Scientist: This site on a heme NO-binding protein from Planctomycetota is largely hydrophobic, with charged and hydrogen-bonding groups scattered through it. How does a 73-residue minibinder satisfy both kinds of chemistry?

The target is: MYGLINKAISGLVIQNFGTAAWQEICQAANLDTHEFVSMEQYPDSITYDLVGAASKVLDLPPEVILETFGRYWVEFVGQQNYGKLMDAAGGNLGDFLENLDEMHARIMLSYPKLIPPSFKLSNRTSQSMSLHYSSTRAGLEPLVVGLLRGLADRFEIRIDVQQEPDRDEHGAAVFNITIL

The starting binder is: SPSKRKRAAYQAIYLLIYIPENAMAKILLGLKAKESEDDDEDEEEIEEELEELDEMTEEAIEAFFDALEEANQ

In silico complex, binder last:
Amino acid sequence: MYGLINKAISGLVIQNFGTAAWQEICQAANLDTHEFVSMEQYPDSITYDLVGAASKVLDLPPEVILETFGRYWVEFVGQQNYGKLMDAAGGNLGDFLENLDEMHARIMLSYPKLIPPSFKLSNRTSQSMSLHYSSTRAGLEPLVVGLLRGLADRFEIRIDVQQEPDRDEHGAAVFNITIL
Amino acid sequence: SPSKRKRAAYQAIYLLIYIPENAMAKILLGLKAKESEDDDEDEEEIEEELEELDEMTEEAIEAFFDALEEANQ
């Protein structure tokens, strides 16, 4: 796992739960206090042990951890000198999400081995939209909710996100988004 | 070219979403493998999927820095 991911996990824990919680998690994972280097690779077991320890120490289900990670990730990349890049994608949530859909087709042409997830909007108005999310990687719907909340934070809006119980006709998860 | 820089910026942004999605998929599979230690067939399938996700992560990281460099030109 790249150190970038472990740094983001450390950052989300410290920001939301404090340094003492992070130290307890490191102790539970048998990890010394550690500064990760973003582009260095670390054994995957370090990341698995950190997430497992975080779930136990914080008493949070994996779904809440994934959502928290997604929300923090948007803030984290904004802090990492990528804020100007993020501004280029759109000035509001709907435009940002539509640009991701357009980029999916380009990534499929240039990097087909990535098997990139699909993000498609339907029924868009100025105050509501439905996001259709499809990925070959399972169980990531809570991460998508987190990313939507992080984008809402970045655009300084409040949203309500409700996942439909059933998938659409193409097997995609459907998120109904309302701007409050 | 301004339009080439804009397209490169959009690709870099998409890859910033892809990287954590791929990483969380690896974490979920790795934790599942620890829970299913007594089923060797499931472990082998998970290990193959993890190797595929590793290859995808390597390509995505390289693509991100290439797109970011082009976006800044």

Colleague: We can follow that through steps, each a set of binder swaps made on the incumbent, the best design so far. Every structure and binding effect here is computed, not measured.

Scientist: Take I13V+K26R+I27V, in the binder's first helix. Ile13 touches the target's Leu85, Met86, Ala89 and Phe96, Lys26 pairs with its Asp44, and Ile27 meets its Met1, Thr47, Tyr48 and Val51.

Colleague: The step is predicted to be tolerated, without displacing the incumbent. Val13 and Arg26 keep their partners, while Val27 loses only target Met1. Conserving hydrophobicity and charge probably suffices.

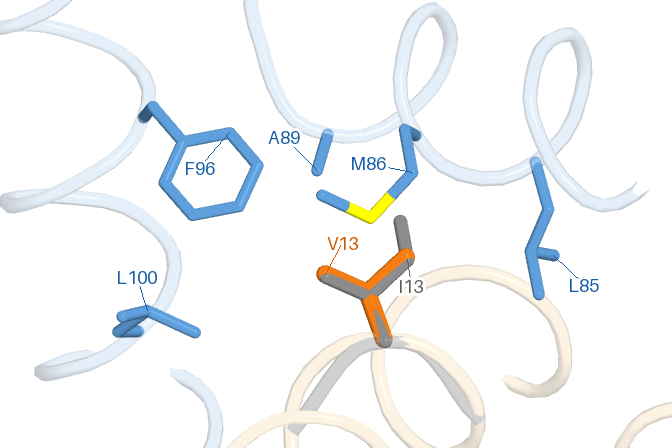
I13V beside target Leu85, Met86 and Phe96, with the old side chain gray, the new one orange and target residues blue. Only one of the repeated predictions is pictured each time, with dashes for its possible hydrogen bonds; the text goes by what most predictions agree on, which may be fewer bonds.

Scientist: What about D54E+E58R+F64L, in the second helix? Asp54 lies near target Asp44, Glu58 hydrogen-bonds to target Tyr2 and Gln41, and Phe64 touches target Tyr82.

Colleague: Predicted binding is about the same, so the incumbent stays. Glu54 still faces a like charge, Arg58 loses the hydrogen bonds, and Leu64 has no lasting contact. The lost interactions appear dispensable here.

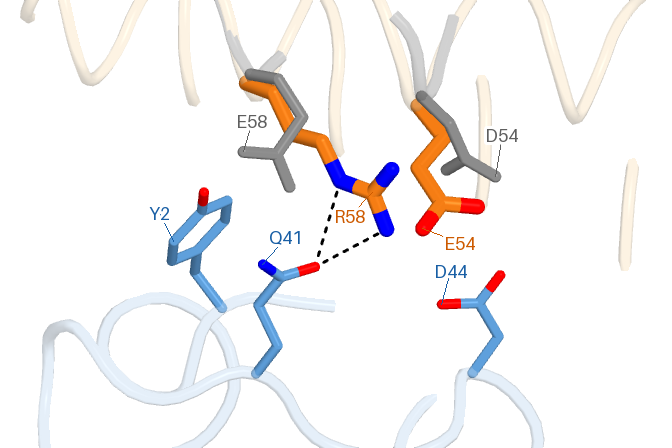
E58R and D54E with target Tyr2, Gln41 and Asp44.

Scientist: And Q11M+Y14F+L68V? Gln11 touches target Ile107, and Leu68 grazes target Tyr82 and Leu85. Tyr14 nestles among the target's Met103, His104 and Phe119, hydrogen-bonding to its Pro117 backbone.

Colleague: This is expected to be a weaker binder. Phe14 lacks that bond and moves toward target Tyr111 and Leu114, Met11 turns to target Leu85, and Val68 disengages. The rearrangement may be the cost, but no single swap can be blamed.

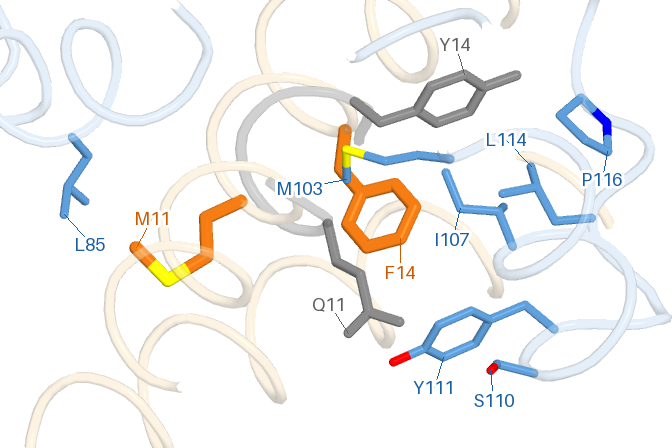
Y14F and Q11M with target Leu85, Ile107, Tyr111 and Leu114.

Scientist: In L31V+D54E+E59G, Leu31 starts against target Tyr48, Asp54 near target Asp44, and Glu59 against target Tyr111 and Leu114.

Colleague: That is predicted to be harmless, though it isn't adopted. Val31 reaches target Tyr48 and Val51, Glu54 keeps its acidic neighbor, and Gly59 only brushes target Leu114. The side chain at binder position 59 seems to contribute little.

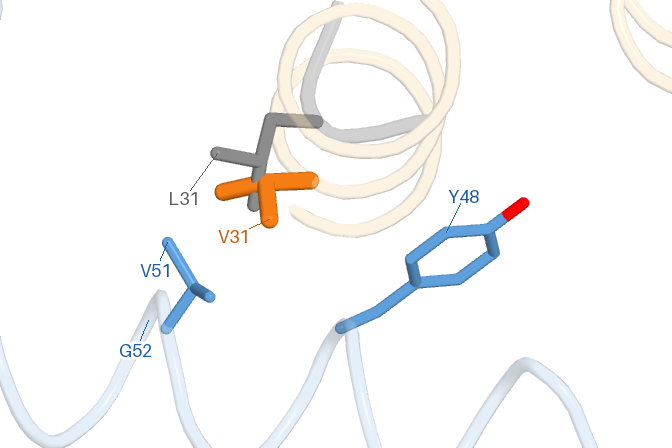
L31V with target Tyr48, Val51 and Gly52.

Scientist: How about L15I+M24V+L28F? Leu15 contacts target Ile107, Met24 target Phe69 and Leu143, and Leu28 target Leu66 and Gly139.

Colleague: It is predicted to be severely damaging. Ile15 nearly loses contact, Val24 and Phe28 both meet target Leu66 and Leu140, and binder Glu21 loses its salt bridge to target Arg137. The swaps all remain hydrophobic, so shape is the likely problem.

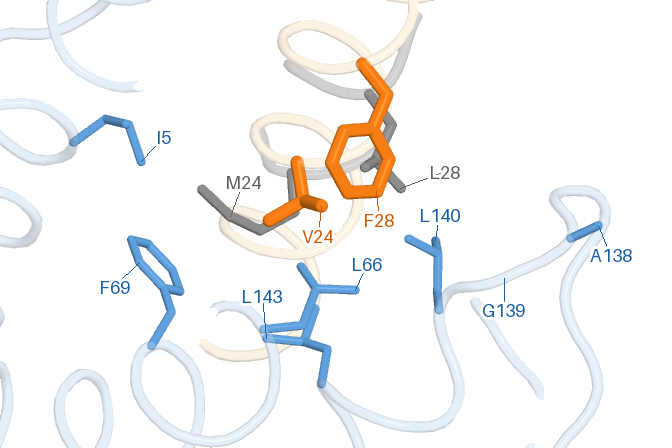
M24V and L28F with target Leu66, Phe69, Leu140 and Leu143.

Scientist: Consider I13K+A60P+F64Y. Ile13 occupies the patch around target Leu85 and Phe96, Ala60 touches target Leu114, and Phe64 target Tyr82.

Colleague: A far weaker binder is expected, and its placement shifts. Lys13 leaves the patch for target Leu100, Pro60 loses contact, and Tyr64 keeps its partner. A charge in oily surroundings and a proline within a helix are both plausible causes.

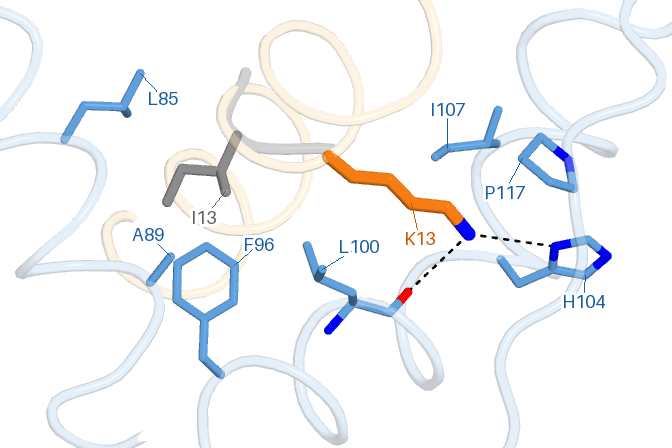
I13K with target Leu85, Ala89, Phe96 and Leu100.

Scientist: What of L16F+P20D+K26V? Leu16 touches target Tyr82 and makes a backbone hydrogen bond to target Trp73, on which binder Pro20 rests. Lys26 pairs with target Asp44.

Colleague: The combination is predicted to be very harmful. No reliable bound arrangement emerges, so new contacts are unknown. Added bulk, an acid beside an aromatic ring and a missing salt bridge could each contribute.

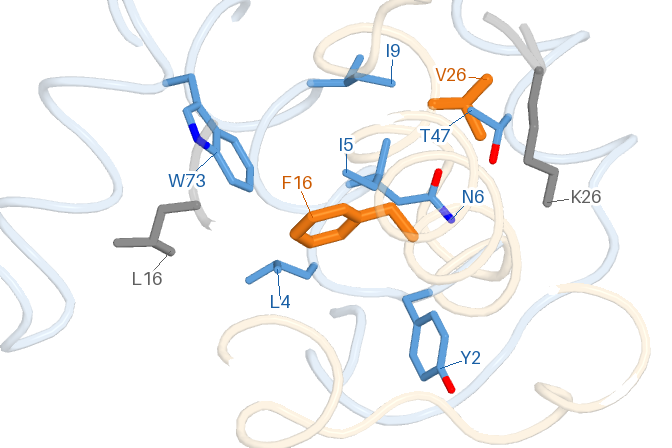
L16F and K26V overlaid on the incumbent's pose, with target Ile5, Thr47 and Trp73.

Scientist: And Q11M+K34R+I61M? Gln11 lies against target Ile107, Lys34 pairs with target Asp49, and Ile61 touches target Tyr2.

Colleague: This is predicted to be advantageous and becomes the incumbent. Each keeps its partner, while Arg34 adds target Tyr48, Met61 adds target Met39, and binder Leu31 gains target Val51. Broader packing around a preserved salt bridge probably helps, though the credit belongs to the set.

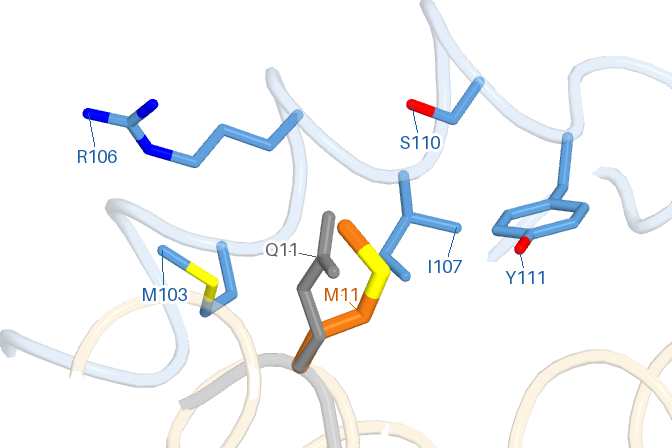
Q11M with target Met103, Arg106 and Ile107.

Scientist: From there, what does N22W+M56W+A63M do? Asn22 grazes target Arg137, Met56 touches target Leu114 and Ile115, and Ala63 target Tyr111.

Colleague: Binding is predicted to be much weaker. Trp22 reaches target Met1 and Ile5, Trp56 keeps its partners, and Met63 adds target Leu114. But binder Arg7 and Tyr10 lose contacts, suggesting that the bulk displaces the first helix.

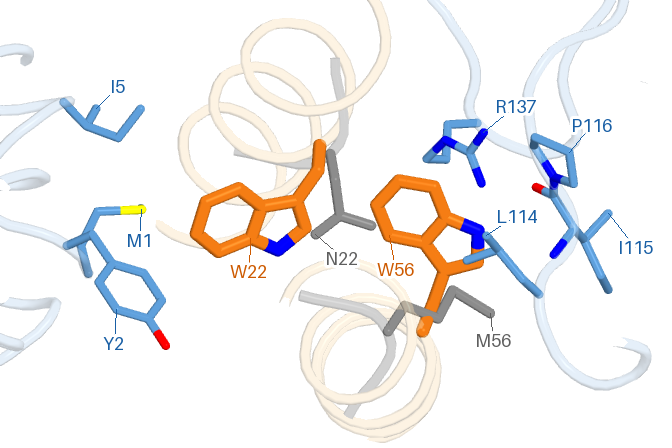
M56W and N22W with target Met1, Ile5, Leu114 and Ile115.

Scientist: Take Y10I+I13K+Y18F. Tyr10 hydrogen-bonds to the target's Ala88 backbone, Ile13 sits by its Leu85 and Met86, and Tyr18 hydrogen-bonds to its Arg137 and Leu114 backbone.

Colleague: That is predicted to be damaging. Ile10 retains only target Met103, Phe18 packs without the hydrogen bonds, and Lys13 bonds to the target's Phe96 backbone. That bond probably cannot repay the losses and the cost of burying a charge.

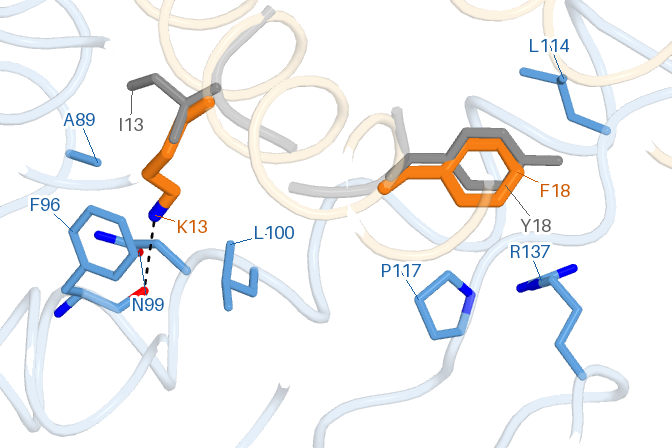
Y18F and I13K with target Phe96, Leu114 and Arg137.

Scientist: What about R7L+A25R+I27K? Arg7 lies against the like-charged target Arg106, Ala25 against target Arg137, and Ile27 against target Met1, Thr47 and Val51.

Colleague: It is expected to be a far weaker binder, with no trustworthy placement to inspect. Possibly Arg25 repels target Arg137 and Lys27 suits its nonpolar surroundings poorly.

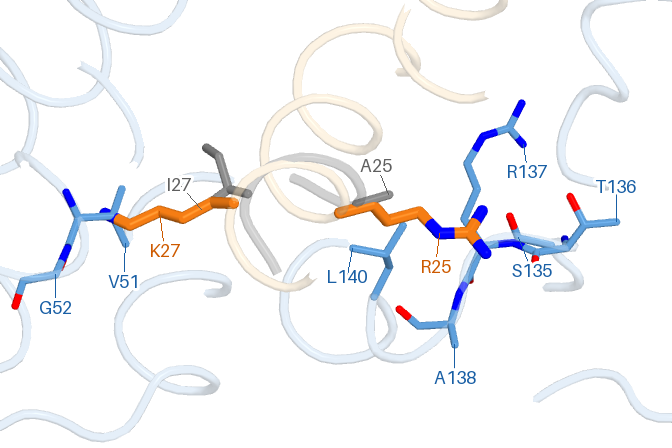
I27K and A25R overlaid on the incumbent's pose, with target Val51 and Arg137.

Scientist: In A9H+A12S+L28F, Ala9 skims target Leu85 and Ala88, Ala12 touches target Leu85, and Leu28 target Leu66 and Gly139.

Colleague: Those swaps are predicted to be highly damaging. His9 and Ser12 hydrogen-bond to the target backbone at Ala88 and Leu85, but binder Tyr10 loses its bond, and Phe28 moves toward target Pro62 and Ile65. Both steps containing L28F fare badly, hinting that the ring fits poorly, though neither isolates it.

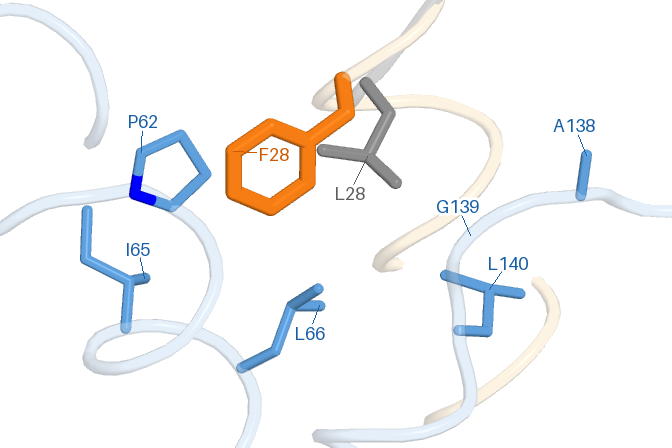
L28F with target Pro62, Ile65 and Leu66.

Scientist: And M24V+I27M+R34K? Met24 meets target Leu66, Phe69 and Leu143, Ile27 target Met1, Thr47 and Val51, and Arg34 target Tyr48 and Asp49.

Colleague: A much weaker binder is expected. Val24 adds target Leu140, but Met27 loses target Val51, Lys34 keeps only its salt bridge, and binder Leu31 leaves target Tyr48 and Val51. That loosened patch may be responsible, as may valine, a poor helix former, at binder position 24.

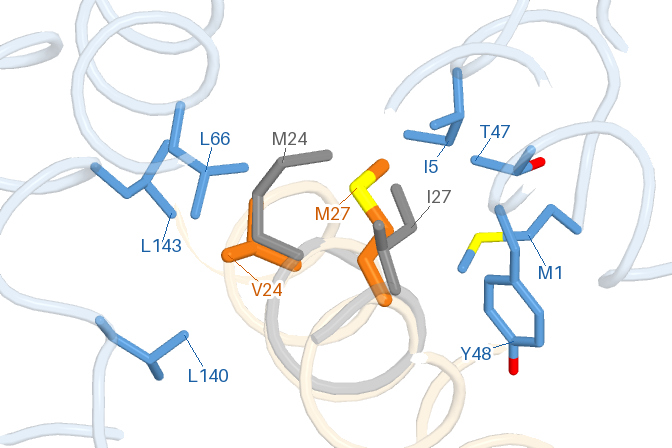
I27M and M24V with target Met1, Thr47, Leu66 and Leu143.

Scientist: How does M11L+A25Y+D66V fare? Met11 touches target Ile107, Ala25 target Arg137, and binder Asp66 has no regular partner.

Colleague: It is predicted to be tolerated, leaving the incumbent in place. Leu11 keeps its contact, Tyr25 adds target Ala138, and Val66 stays free. Binder position 25 apparently has room for a large neutral side chain.

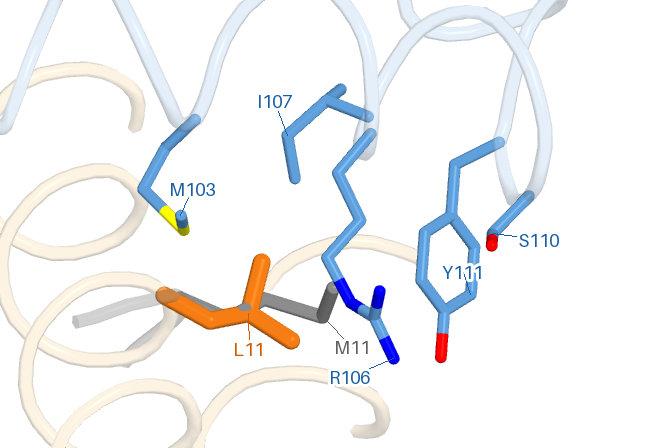
M11L with target Met103, Arg106 and Ile107.

Scientist: Consider K26E+E59M+F64Y. Lys26 pairs with target Asp44, Glu59 touches target Tyr111 and Leu114, and Phe64 target Tyr82.

Colleague: The step is predicted to be harmful. Met59 adds target Lys113 and Tyr64 keeps its partner, while binder Glu58 loses its hydrogen bonds. Glu26 bonds to target Tyr48 but faces the acidic target Asp44. Repulsion is a likely cause, consistent with arginine being tolerated there.

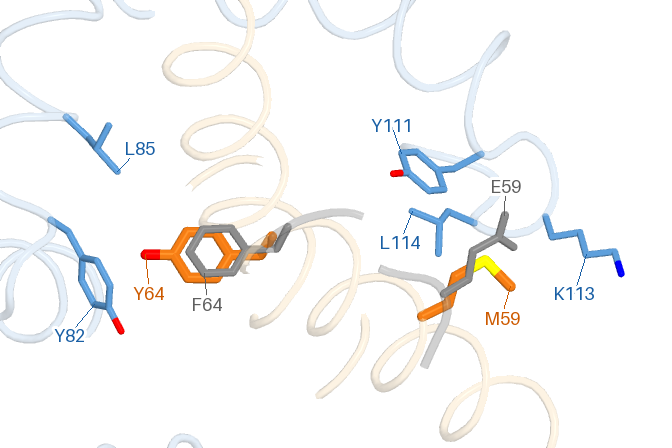
E59M and F64Y with target Tyr82, Tyr111, Lys113 and Leu114.

Scientist: What of I17F+Y18M+L53Q? Ile17 contacts target Phe119 and Leu147, Tyr18 bonds to target Leu114 and Arg137, and Leu53 leans on that same arginine.

Colleague: Predicted binding falls sharply. Phe17 reaches target Phe96, Leu100 and Leu151, Met18 retains only target Pro117, and Gln53 keeps its contact. Binder Tyr10 and Tyr14 lose contacts too, so crowding by the new ring may compound the loss of Tyr18.

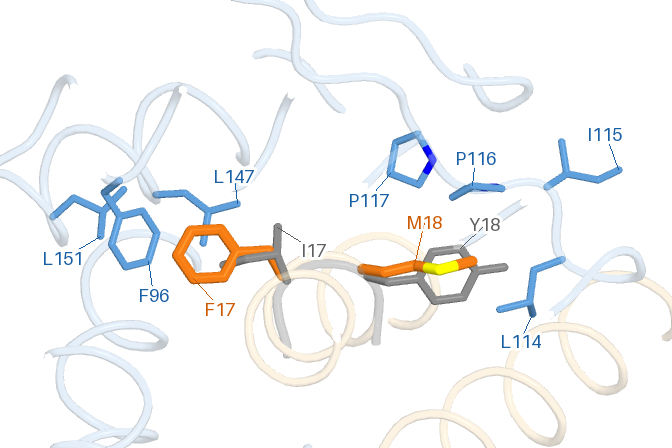
Y18M and I17F with target Phe96, Leu114, Pro117 and Leu147.

Scientist: And R7Y+Y10E+R34P? Arg7 adjoins target Arg106, Tyr10 spans target Ala88, Ala89, Asn99 and Met103, and Arg34 holds target Tyr48 and Asp49.

Colleague: This is expected to be a weaker binder. Tyr7 lies on target Met103 and Arg106, but Glu10 keeps only target Met103 and Pro34 disengages. The lost packing and salt bridge probably outweigh any relief of repulsion.

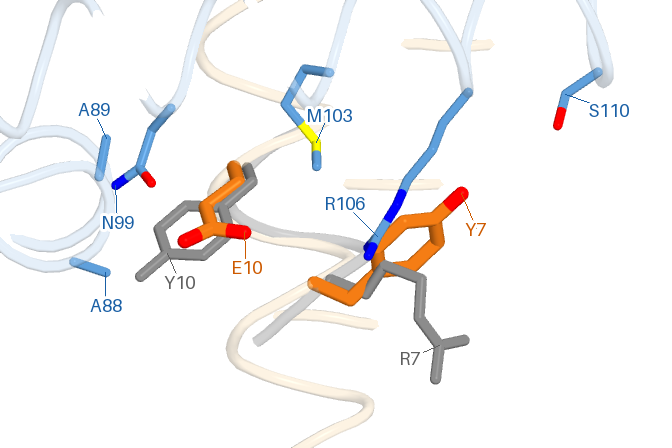
Y10E and R7Y with target Ala88, Asn99, Met103 and Arg106.

Scientist: What about Y14F+P20A+E49R? Tyr14 sits in the pocket by target His104, bonded to the target's Pro117 backbone. Pro20 touches target Phe69 and Trp73, and binder Glu49 has no stable contact.

Colleague: It is predicted to be helpful and becomes the incumbent. Phe14 stays in the pocket this time, without the bond, and Ala20 keeps target Trp73. Binder Arg49 approaches the like-charged target Arg137, so the contacts don't readily explain the gain. Replacing proline may steady the helix, but that swap isn't isolated.

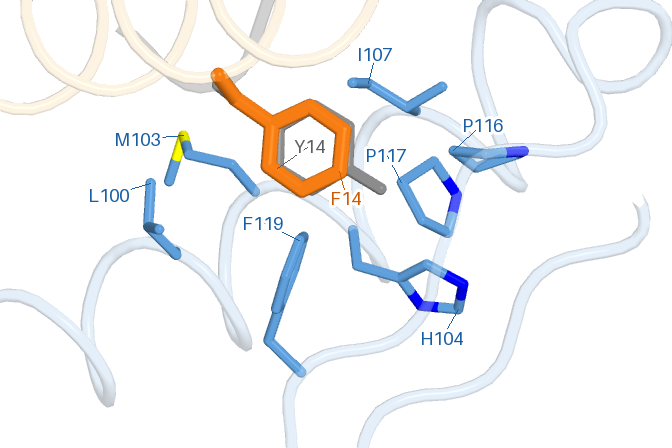
Y14F with target Met103, His104, Pro117 and Phe119.

Scientist: Which design comes out best overall?

Colleague: The one carrying Q11M+K34R+I61M and Y14F+P20A+E49R, which is expected to be a stronger binder than the start and has a confidently predicted interface.

Its sequence is: SPSKRKRAAYMAIFLLIYIAENAMAKILLGLKARESEDDDEDEEEIEERLEELDEMTEEAMEAFFDALEEANQ

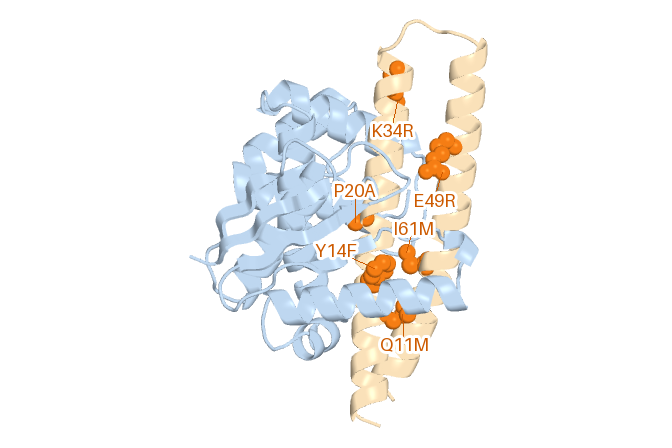
The final complex, with the target pale blue, the binder pale orange and side chains that differ from the start as orange spheres.

Scientist: So what does this target want from a binder?

Colleague: The predictions favor a first helix with closely fitted hydrophobic side chains: aromatics at 10, 14 and 18, with Ile13, Ile17, Met24, Ile27 and Leu28. Valine is tolerated at 13 and 27, methionine or leucine suits 11, and the best design has alanine at 20.

They also favor positive residues at binder positions 26 and 34, facing target Asp44 and Asp49. Binder Glu21, never itself swapped, pairs with target Arg137 and hydrogen-bonds to target Tyr133 and Ser135. The second helix adds packing, as with Met61 on target Tyr2 and Met39, and several of its polar contacts seem negotiable.

Because the swaps come in groups, the cautions are inferences. The predictions argue against lysine at binder positions 13 or 27, acids at 10, 20 or 26, new prolines in the helices, valine at 24, and larger rings at 17, 22, 28 or 56.